Engineer: The target is a bacterial RsaL-like HTH domain-containing protein: MGKSMGGKSPKLICRTGQEARELRHKFGLNQVDFWGQIEVTQSGGSRYESGRRMPDQVTLLLHLAYGTERQANMLLAHLRQREE
The starting binder is an antibody Fv, numbered sequentially along each chain: VH: QVQLQQSDAELVKPGASVKISCKASGYTFTDYYMHWAKQKPEQGLEWIGYIYPGSGSTKYNEKFKGKATLTADKSSSTAYMQLNSLTSEDSAVYFCKRAHFGHWGQGTTLTVSS VL: DIQMTQSPASLSVSVGETVTITCRASENINFLVAWYQQKQGKSPQLLVYAVRKLADGVPSRFSGSGSGTQYSLKINSLQSEDFGSYYCQHIYDFTVTFGGGTRLEIK

Predicted complex (target, then binder):
């Protein structure tokens, strides 16, 4: 998340491709299944895991898909400019 | 191809400690979390905790804090679980498991009897 | 903490029948749900992951479904090799939760 837009920004679960690779390995998912959940191709995901910068939008989608219910809801509330 | 080979069954007396091993092959040991679980017929499967061999980071189910200690040896690609102060309640089959959606070791039967 | 309540605890059925096993989460969870089969004296084997994806080598008579708090494993046209125990599993905030298990027996 860049600058705050008028509230507390939640801490994202993944900000780098290395963090995404670690999360994928935690779950034991292959790249097709892991990245496909957020509509990223296997080759695109492989490049992120190898050091290509993940766009901010990808980091948000990973948070919504793989975060806990609370983490996902906090991000959703932030994006909709809801308090708390 | 992925294999998790656990150490042999143990028969031990109450109050002792035991160290169960889980040797990994067929993948990069330091890349994946290693979980441990306990199984008694009456209680089903219980998650004990995990270790991430890449960093040594661990997390434990609160029920097993003080009972279990998880370690990993990168050079031998082997994860270990030490169980302390054994009682008959610790008699169970113990499994290692790679990752959340992963392969299981064959299990190690622990019998604690006088 | 999330609890997974699995039902039924046991089931006696005949070959050829269709079986549904369910797990209910104590609150909404995401799709990180797995189902395992365990034969007597063996370790569990992954059947279904991410709610509905079949693990390699698993026959298509197995299927998973669900969302929110309710998840199911369905076995169509049950075969003799399908008898054993079944467990659901979910990971939440780095903790792992298993269902209580379902023992599937020959009638």
């Amino acid at each position: 998340m860049g600058k705050s837009m008028g509230g507390k920004s939640p801490k994202l679960i993944c900000r780098t491709g290395q963090e995404a690779r670690e999360l994928r390995h935690k779950f034991g998912l292959n790249q097709v299944d892991f990245w496909g959940q957020i509509e990223v191709t296997q080759s695109g995901g492989s490049r992120y895991e190898s050091g290509r910068r993940m766009p901010d939008q990808v980091t948000l989608l990973l948070h919504l898909a793989y975060g806990t219910e609370r983490q996902a809801n906090m991000l959703l509330a932030h994006l909709r400019q809801r308090e708390e | 191809q992925v294999q998790l080979q656990q150490s042999d069954a143990e028969l031990v007396k109450p109050g002792a400690s035991v160290k169960i091993s889980c040797k990994a092959s067929g993948y990069t040991f330091t890349d994946y979390y290693m979980h441990w679980a306990k199984q008694k017929p009456e209680q089903g499967l219980e998650w004990i905790g995990y270790i991430y061999p890449g960093s040594g980071s661990t997390k434990y189910n609160e029920k097993f804090k003080g009972k279990a200690t998880l370690t990993a040896d990168k050079s031998s690609s082997t994860a270990y679980m030490q169980l302390n102060s054994l009682t008959s309640e610790d008699s169970a089959v113990y499994f290692c498991k790679r990752a959340h959606f992963g392969h299981w070791g064959q299990g190690t039967t622990l019998t604690v009897s006088s | 903490d999330i609890q997974m309540t699995q039902s039924p605890a046991s089931l006696s059925v005949s070959v050829g029948e269709t079986v549904t096993i369910t797990c209910r989460a104590s609150e909404n969870i995401n799709f990180l749900v797995a189902w395992y089969q365990q034969k007597q004296g063996k370790s569990p084997q992954l059947l279904v992951y991410a709610v509905r994806k079949l693990a390699d080598g698993v026959p298509s008579r197995f299927s998973g479904s669900g969302s929110g708090t309710q998840y199911s494993l369905k076995i169509n046209s049950l075969q003799s090799e399908d008898f054993g125990s079944y467990y659901c599993q979910h990971i939440y905030d780095f903790t792992v939760t298993f269902g209580g298990g379902t023992r599937l027996e020959i009638k």
Where does it sit?

Analyst: Every structure and outcome here is computed, and none is measured. Residues given without a chain are the target's. The heavy chain meets the helix carrying Arg21, His25, Lys26 and Phe27. The light chain also reaches Phe27, along with Leu29, Asp33, Gln37 and the stretch from Ala65 to Glu69.

Engineer: Take light-chain N30M+Y92L. In CDR-L1, Asn30 hydrogen-bonds to the backbone of Ala65 and Gly67, and in CDR-L3, Tyr92 lies against Thr68.

Analyst: That mutant ranks far lower than the start. The methionine rests on Tyr66, Gly67 and Thr68, while the leucine finds no lasting contact. Packing probably cannot replace the lost hydrogen bonds.

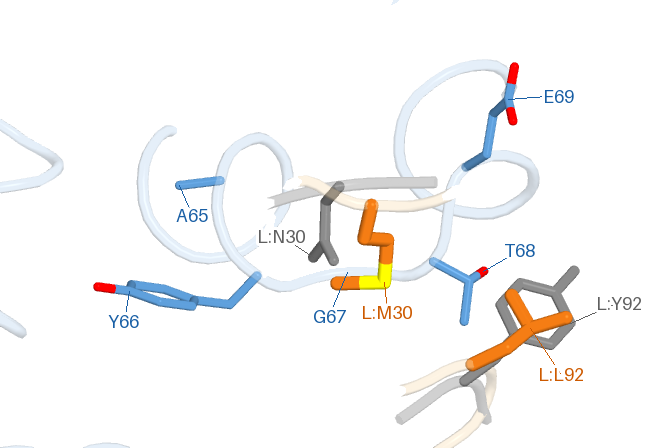
Light-chain N30M+Y92L near Ala65 to Glu69, with old side chains gray, new ones orange and target residues blue. The close-ups each come from a single predicted structure, whose polar contacts are dashed; the description keeps to bonds found in a majority of the models.

Engineer: What about heavy-chain G54K+H100F with light-chain L32R+F94Y? The CDR-H2 glycine has no stable contact, and the CDR-H3 histidine touches Phe27 and pairs backbones with Lys26. The leucine meets Phe27 and Tyr66, and the phenylalanine meets Lys26.

Analyst: It ranks higher and becomes the current lead. Heavy-chain Lys54 forms a salt bridge with Glu22, and heavy-chain Phe100 adds packing on Lys26. Light-chain Arg32 keeps the leucine's partners, while light-chain Tyr94 also reaches Phe27 and Thr68 and hydrogen-bonds to the Tyr66 backbone. Any of these gains could contribute.

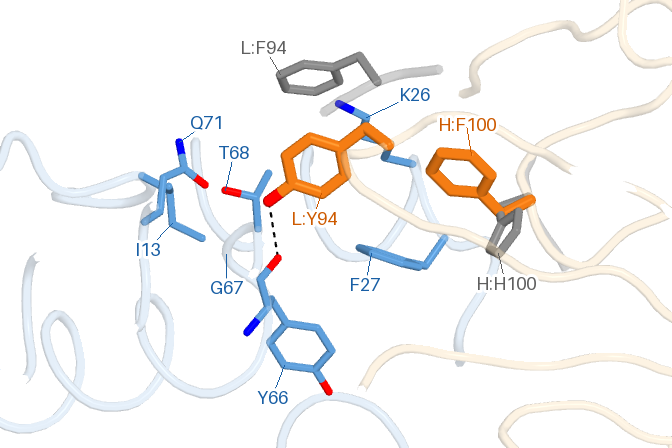
Light-chain F94Y and heavy-chain H100F with Lys26, Phe27, Tyr66 and Thr68.

Engineer: And heavy-chain Y52I with light-chain R32Y? The tyrosine only grazes Glu22, and the arginine lies against Phe27 and Tyr66.

Analyst: The calculation disfavors it. The isoleucine makes no lasting contact, but light-chain Tyr32 keeps the packing and adds hydrogen bonds to the Tyr66 and Gly67 backbone. The contacts do not explain the drop.

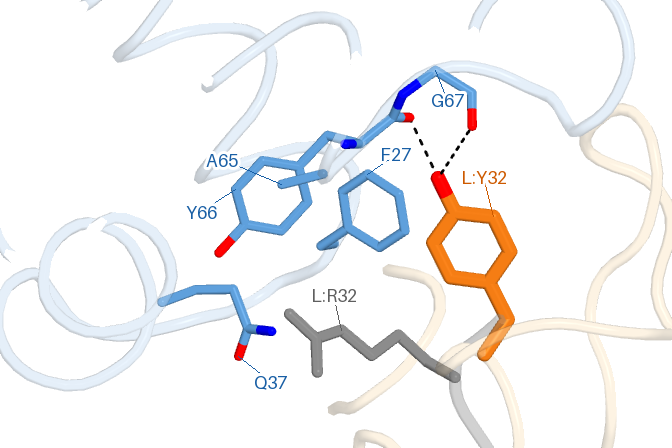
Light-chain R32Y beside Phe27, Tyr66 and Gly67.

Engineer: Consider heavy-chain Y33E+F100Q+F101M with light-chain D93S. The tyrosine touches Lys26. The first phenylalanine covers Lys26 and Phe27, and the second covers Phe27 and Leu29 while pairing backbones with Phe27. The aspartate meets Thr68.

Analyst: This is inferior by the score. Heavy-chain Glu33 gains a salt bridge to Lys26 and the backbone bonds survive, but the glutamine loses Lys26 packing, the methionine loses Phe27 packing, and the serine only brushes Phe27. The Glu22 bridge and some light-chain contact with Phe27 also go. Thinner cover over that ring is a plausible cost.

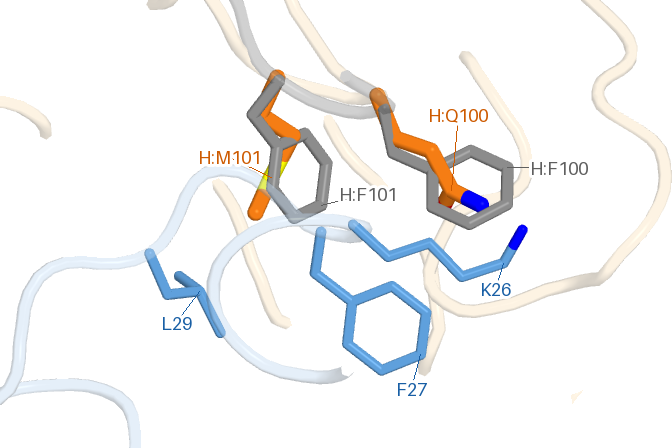
Heavy-chain F100Q+F101M with Lys26, Phe27 and Leu29.

Engineer: How about heavy-chain F100K with light-chain Y49M? The phenylalanine covers Lys26 and Phe27. The framework tyrosine touches Leu29 and hydrogen-bonds to Asp33.

Analyst: It ranks far below the current lead, with no reliable pose. A positive charge beside Lys26 may be unwelcome, and methionine lacks the hydroxyl that met Asp33.

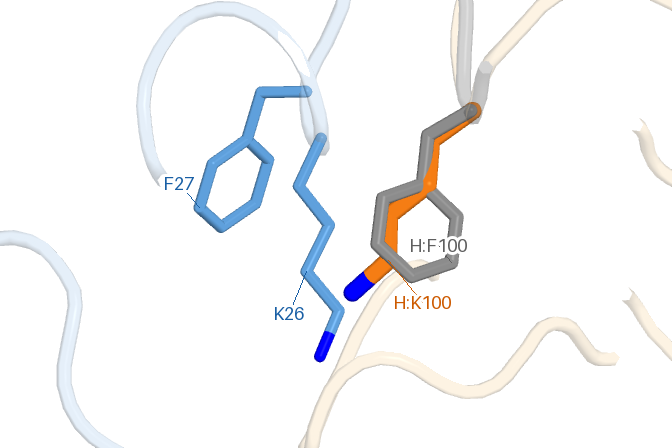
Heavy-chain F100K near Lys26 and Phe27.

Engineer: Suppose heavy-chain F100W+F101I replaces both rings over Lys26, Phe27 and Leu29.

Analyst: That is predicted to bind much more weakly. Tryptophan retains its predecessor's contacts, but isoleucine keeps only the backbone bond. The Glu22 bridge and light-chain Tyr94's contact with Thr68 vanish too. A short, branched side chain probably cannot span Phe27 and Leu29.

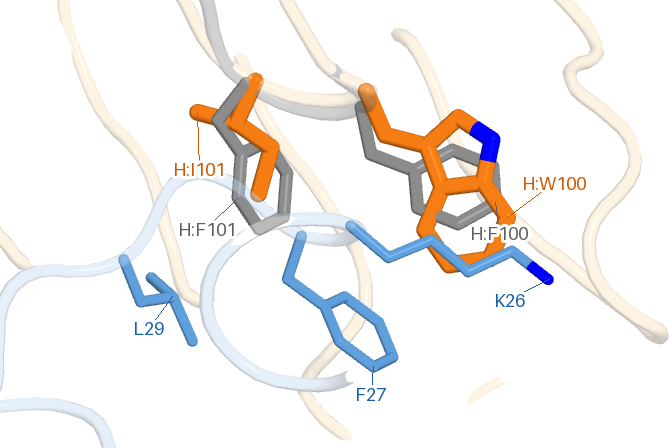
Heavy-chain F100W+F101I beside Lys26, Phe27 and Leu29.

Engineer: And heavy-chain D31H+F101Q? The CDR-H1 aspartate has a salt bridge to Arg21 and touches His25, and the phenylalanine lies on Phe27 and Leu29.

Analyst: It is strongly disfavored by the calculation. The histidine stays on His25 with a backbone hydrogen bond but loses Arg21. The glutamine merely skims Phe27 to Leu29, without the backbone pairing. A polar amide likely suits this hydrophobic patch poorly.

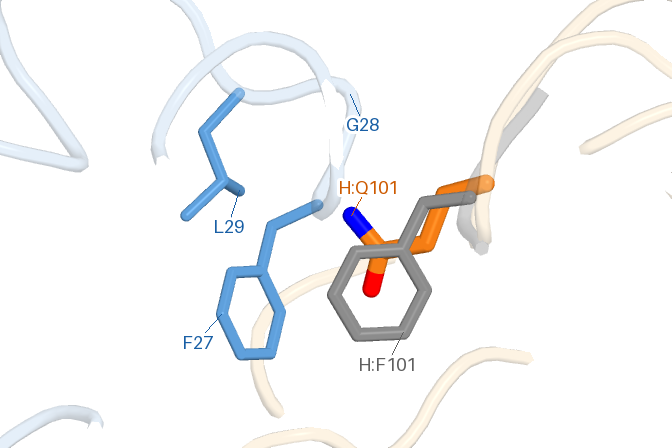
Heavy-chain F101Q with Phe27, Gly28 and Leu29.

Engineer: Take heavy-chain F101I with light-chain F31Y+Y49F+D93Y. In order, the old residues touch Phe27 and Leu29, Tyr66, Leu29 and Asp33, and Thr68.

Analyst: The mutant ranks much lower. Isoleucine again loses its packing. In the light chain, Tyr31 leaves the target, Phe49 stays put without the Asp33 hydrogen bond, and Tyr93 keeps Thr68. Light-chain Tyr94 also loses Phe27 and its bond to Tyr66, so the damage is probably shared.

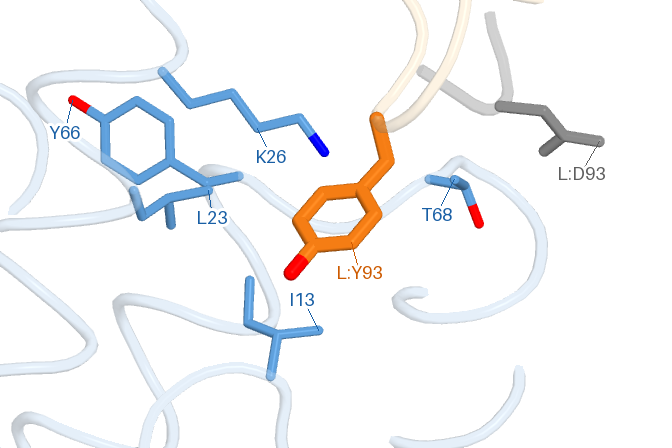
Light-chain D93Y near Tyr66 and Thr68, with the old binder overlaid on the new pose.

Engineer: What of heavy-chain Y32L+Y52L with light-chain Y49F+I91R? The heavy-chain tyrosines rest on His25 and graze Glu22, respectively. The light-chain tyrosine bonds to Asp33, and the isoleucine touches Phe27.

Analyst: It is far inferior by the score, and its placement is uncertain. Crowding arginine against Phe27 or removing the hydroxyl facing Asp33 could be responsible.

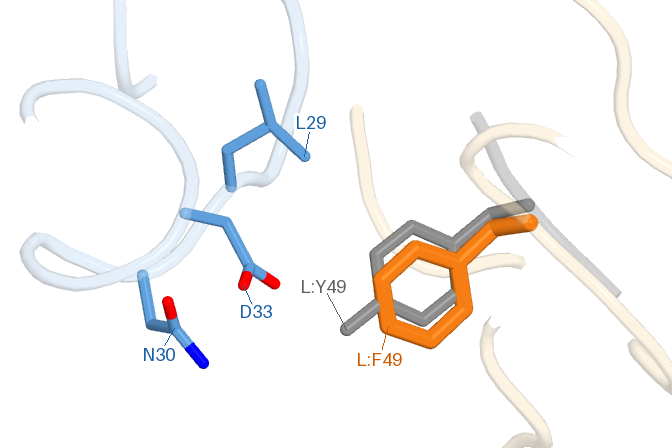
Light-chain Y49F near Leu29, Asn30 and Asp33, overlaid on the earlier design's pose.

Engineer: Now heavy-chain D31Q+A99N with light-chain R32S+D93W. The heavy-chain aspartate meets Arg21 and His25, and the alanine skims His25 to Gly28. The arginine lies on Phe27 and Tyr66, and the light-chain aspartate on Thr68.

Analyst: This is expected to reduce affinity sharply, and no dependable pose emerges. Asparagine may be too large so near the helix, or serine too short to reach the aromatic rings.

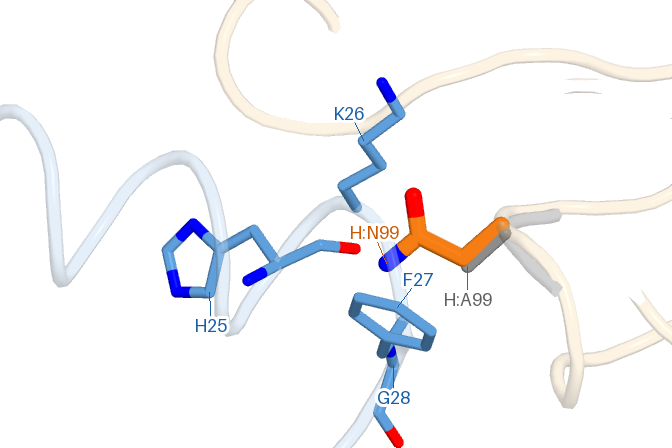
Heavy-chain A99N beside His25 to Gly28, overlaid on the earlier design's pose.

Engineer: And heavy-chain A99S with light-chain Y92R? The alanine skims that same stretch, and the tyrosine now rests against Glu69.

Analyst: The calculation favors it, and it becomes the current lead. Heavy-chain Ser99 hydrogen-bonds to the His25 backbone, plausibly because a small hydroxyl fits at the helix end. Light-chain Arg92 lies on Glu69 without a salt bridge, though its charge may offset light-chain Asp93, now close to that glutamate. Light-chain Ile91 slips off Phe27.

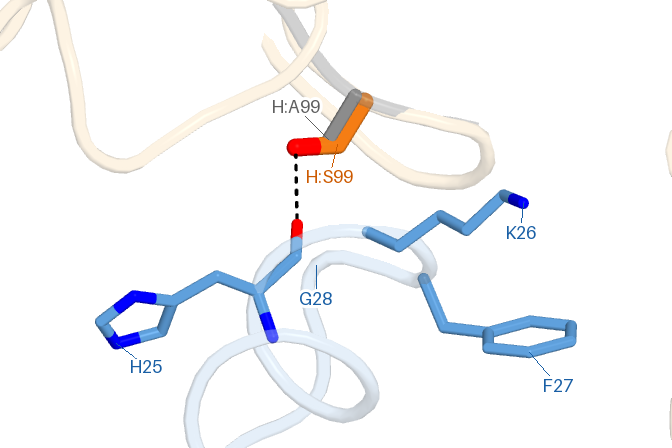
Heavy-chain A99S with His25, Lys26, Phe27 and Gly28.

Engineer: Consider light-chain R32M+I91V. In the current lead, the arginine hydrogen-bonds to the Ala65 backbone and the isoleucine has no lasting contact.

Analyst: It is predicted to bind more tightly and takes over as the current lead. Methionine gives up that bond but settles against Phe27 and Tyr66, while valine brushes Phe27. A flexible, uncharged side chain probably suits those rings, though neither substitution appears alone.

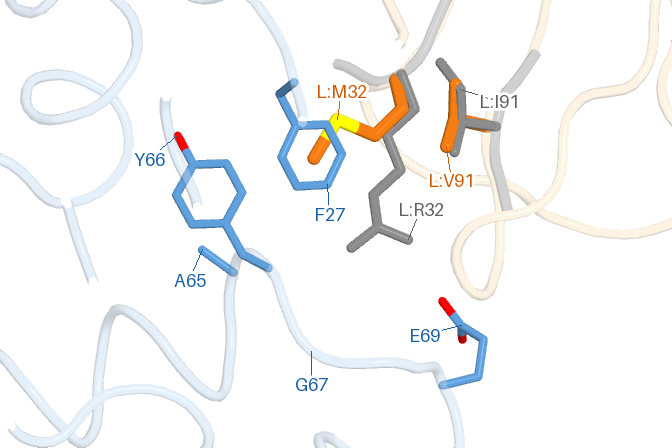
Light-chain R32M+I91V with Phe27, Ala65 and Tyr66.

Engineer: How about heavy-chain F100D with light-chain D93Y? The phenylalanine covers Lys26 and Phe27. The aspartate touches Thr68 and bonds to the Glu69 backbone, despite their like charges.

Analyst: It ranks far lower and cannot be placed reliably. Even with Lys26 nearby, a short carboxylate is likely a poor substitute for a ring against Phe27.

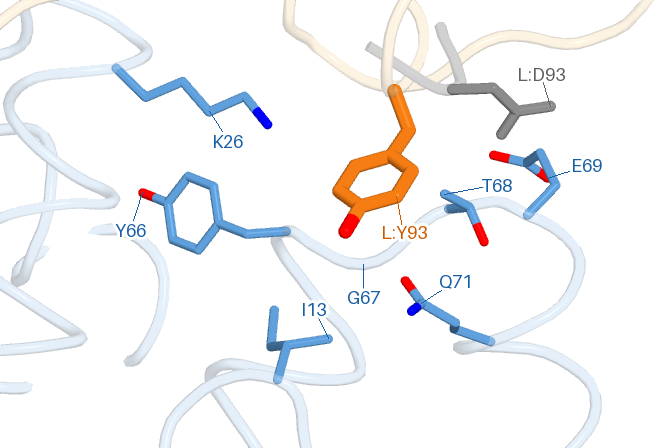
Light-chain D93Y near Thr68 and Glu69, overlaid on the earlier design's pose.

Engineer: Take heavy-chain D31Q+F100W with light-chain K53D+Y94H. The aspartate has a backbone hydrogen bond to His25, and the phenylalanine covers Lys26 and Phe27. The CDR-L2 lysine forms a salt bridge with Asp33, and the tyrosine spans Lys26, Phe27, Thr68 and the Tyr66 backbone.

Analyst: The calculation heavily disfavors it, leaving the pose unresolved. Light-chain Asp53 would turn attraction to Asp33 into repulsion, and histidine may not reach as far as tyrosine.

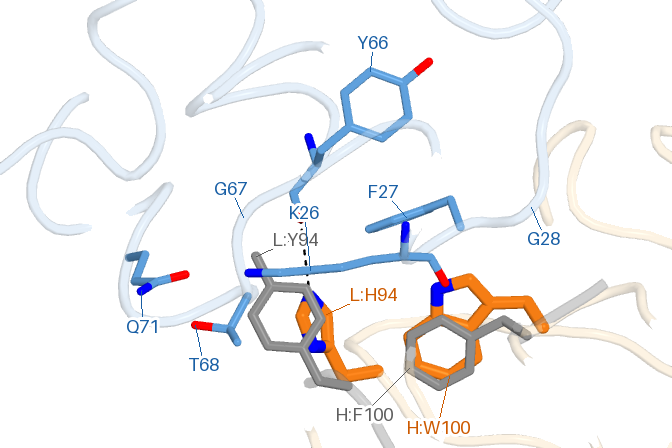
Light-chain Y94H and heavy-chain F100W near Lys26, Phe27 and Tyr66.

Engineer: What about heavy-chain D31N+K54D+F100Y with light-chain V91S? In order, the old residues bond to His25, pair with Glu22, cover Lys26 and Phe27, and brush Phe27.

Analyst: It is predicted to bind far more weakly. The asparagine only grazes Arg21 and His25, and the new aspartate and serine hold no contact. The tyrosine keeps Phe27 but loses Lys26, backbone bond included. Light-chain contacts with Gln37, Tyr66 and Glu69 also fall away. Reversing the charge facing Glu22 probably contributes.

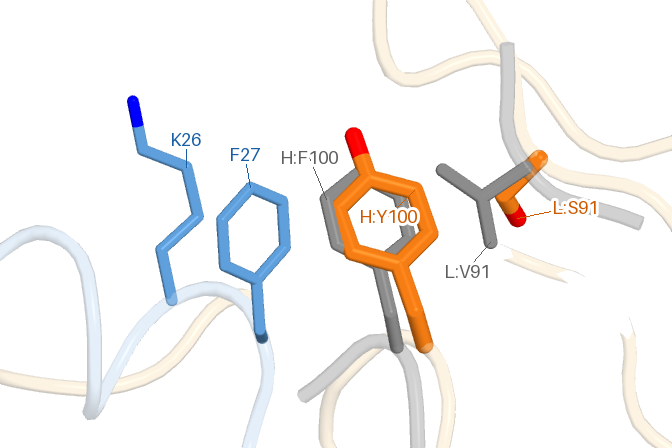
Heavy-chain F100Y and light-chain V91S with Lys26 and Phe27.

Engineer: And heavy-chain Y32S+F100Y? The tyrosine stacks against His25 and hydrogen-bonds to it, and the phenylalanine covers Lys26 and Phe27 while pairing backbones with Lys26.

Analyst: That is inferior by the score. Serine scarcely reaches His25. Heavy-chain Tyr100 packs as before but again lacks the backbone bond, and heavy-chain Phe101 loses Phe27, although heavy-chain Tyr50 gains a bond to Lys26. The added hydroxyl may shift CDR-H3.

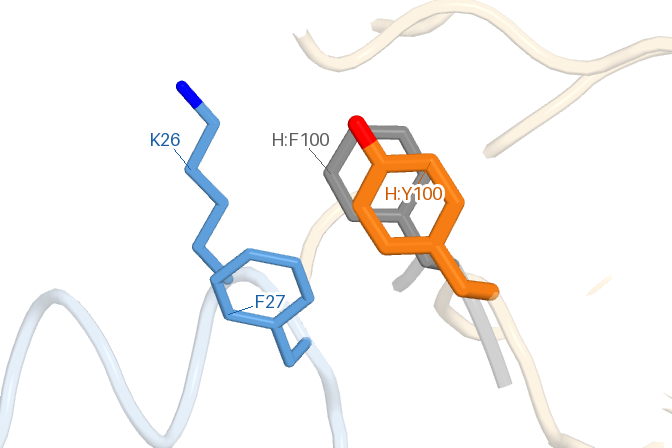
Heavy-chain F100Y beside Lys26 and Phe27.

Engineer: Which design comes out on top?

Analyst: Relative to the start, it carries heavy-chain G54K+A99S+H100F and light-chain L32M+I91V+Y92R+F94Y. It ranks far higher, with a confidently predicted interface: VH: QVQLQQSDAELVKPGASVKISCKASGYTFTDYYMHWAKQKPEQGLEWIGYIYPKSGSTKYNEKFKGKATLTADKSSSTAYMQLNSLTSEDSAVYFCKRSFFGHWGQGTTLTVSS VL: DIQMTQSPASLSVSVGETVTITCRASENINFMVAWYQQKQGKSPQLLVYAVRKLADGVPSRFSGSGSGTQYSLKINSLQSEDFGSYYCQHVRDYTVTFGGGTRLEIK

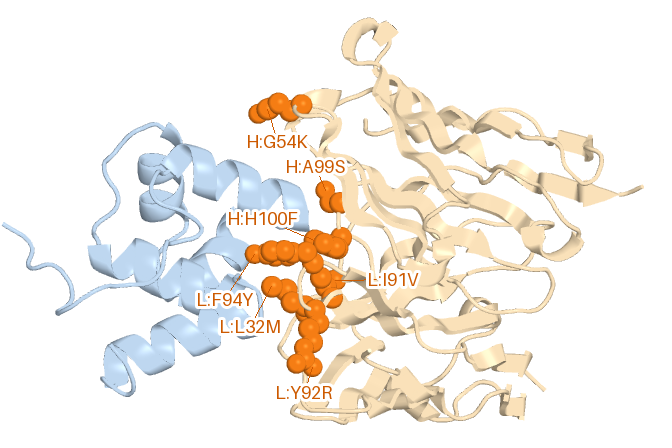
The whole final complex, with the target pale blue, the binder pale orange and side chains that differ from the start as orange spheres.

Engineer: So what does this target want?

Analyst: The predictions favor surrounding Phe27 with hydrophobic side chains: phenylalanines at heavy-chain 100 and 101, whose backbones pair with Lys26 and Phe27, methionine at light-chain 32, and tyrosine at light-chain 94, which also bonds to the Tyr66 backbone. Around that core, they favor a small hydroxyl at heavy-chain 99 and tyrosine at heavy-chain 32 for His25, lysine at heavy-chain 54 for Glu22, and light-chain Tyr49 and Lys53 for Asp33. The top design also keeps light-chain Asn30 and Phe31 and sets light-chain Arg92 against Glu69.

They disfavor mutants that replace either CDR-H3 phenylalanine, even with another aromatic at heavy-chain 100, remove the hydroxyl at light-chain 49, or put acids opposite Glu22 or Asp33. Because the substitutions come in groups, each single-position preference remains an inference.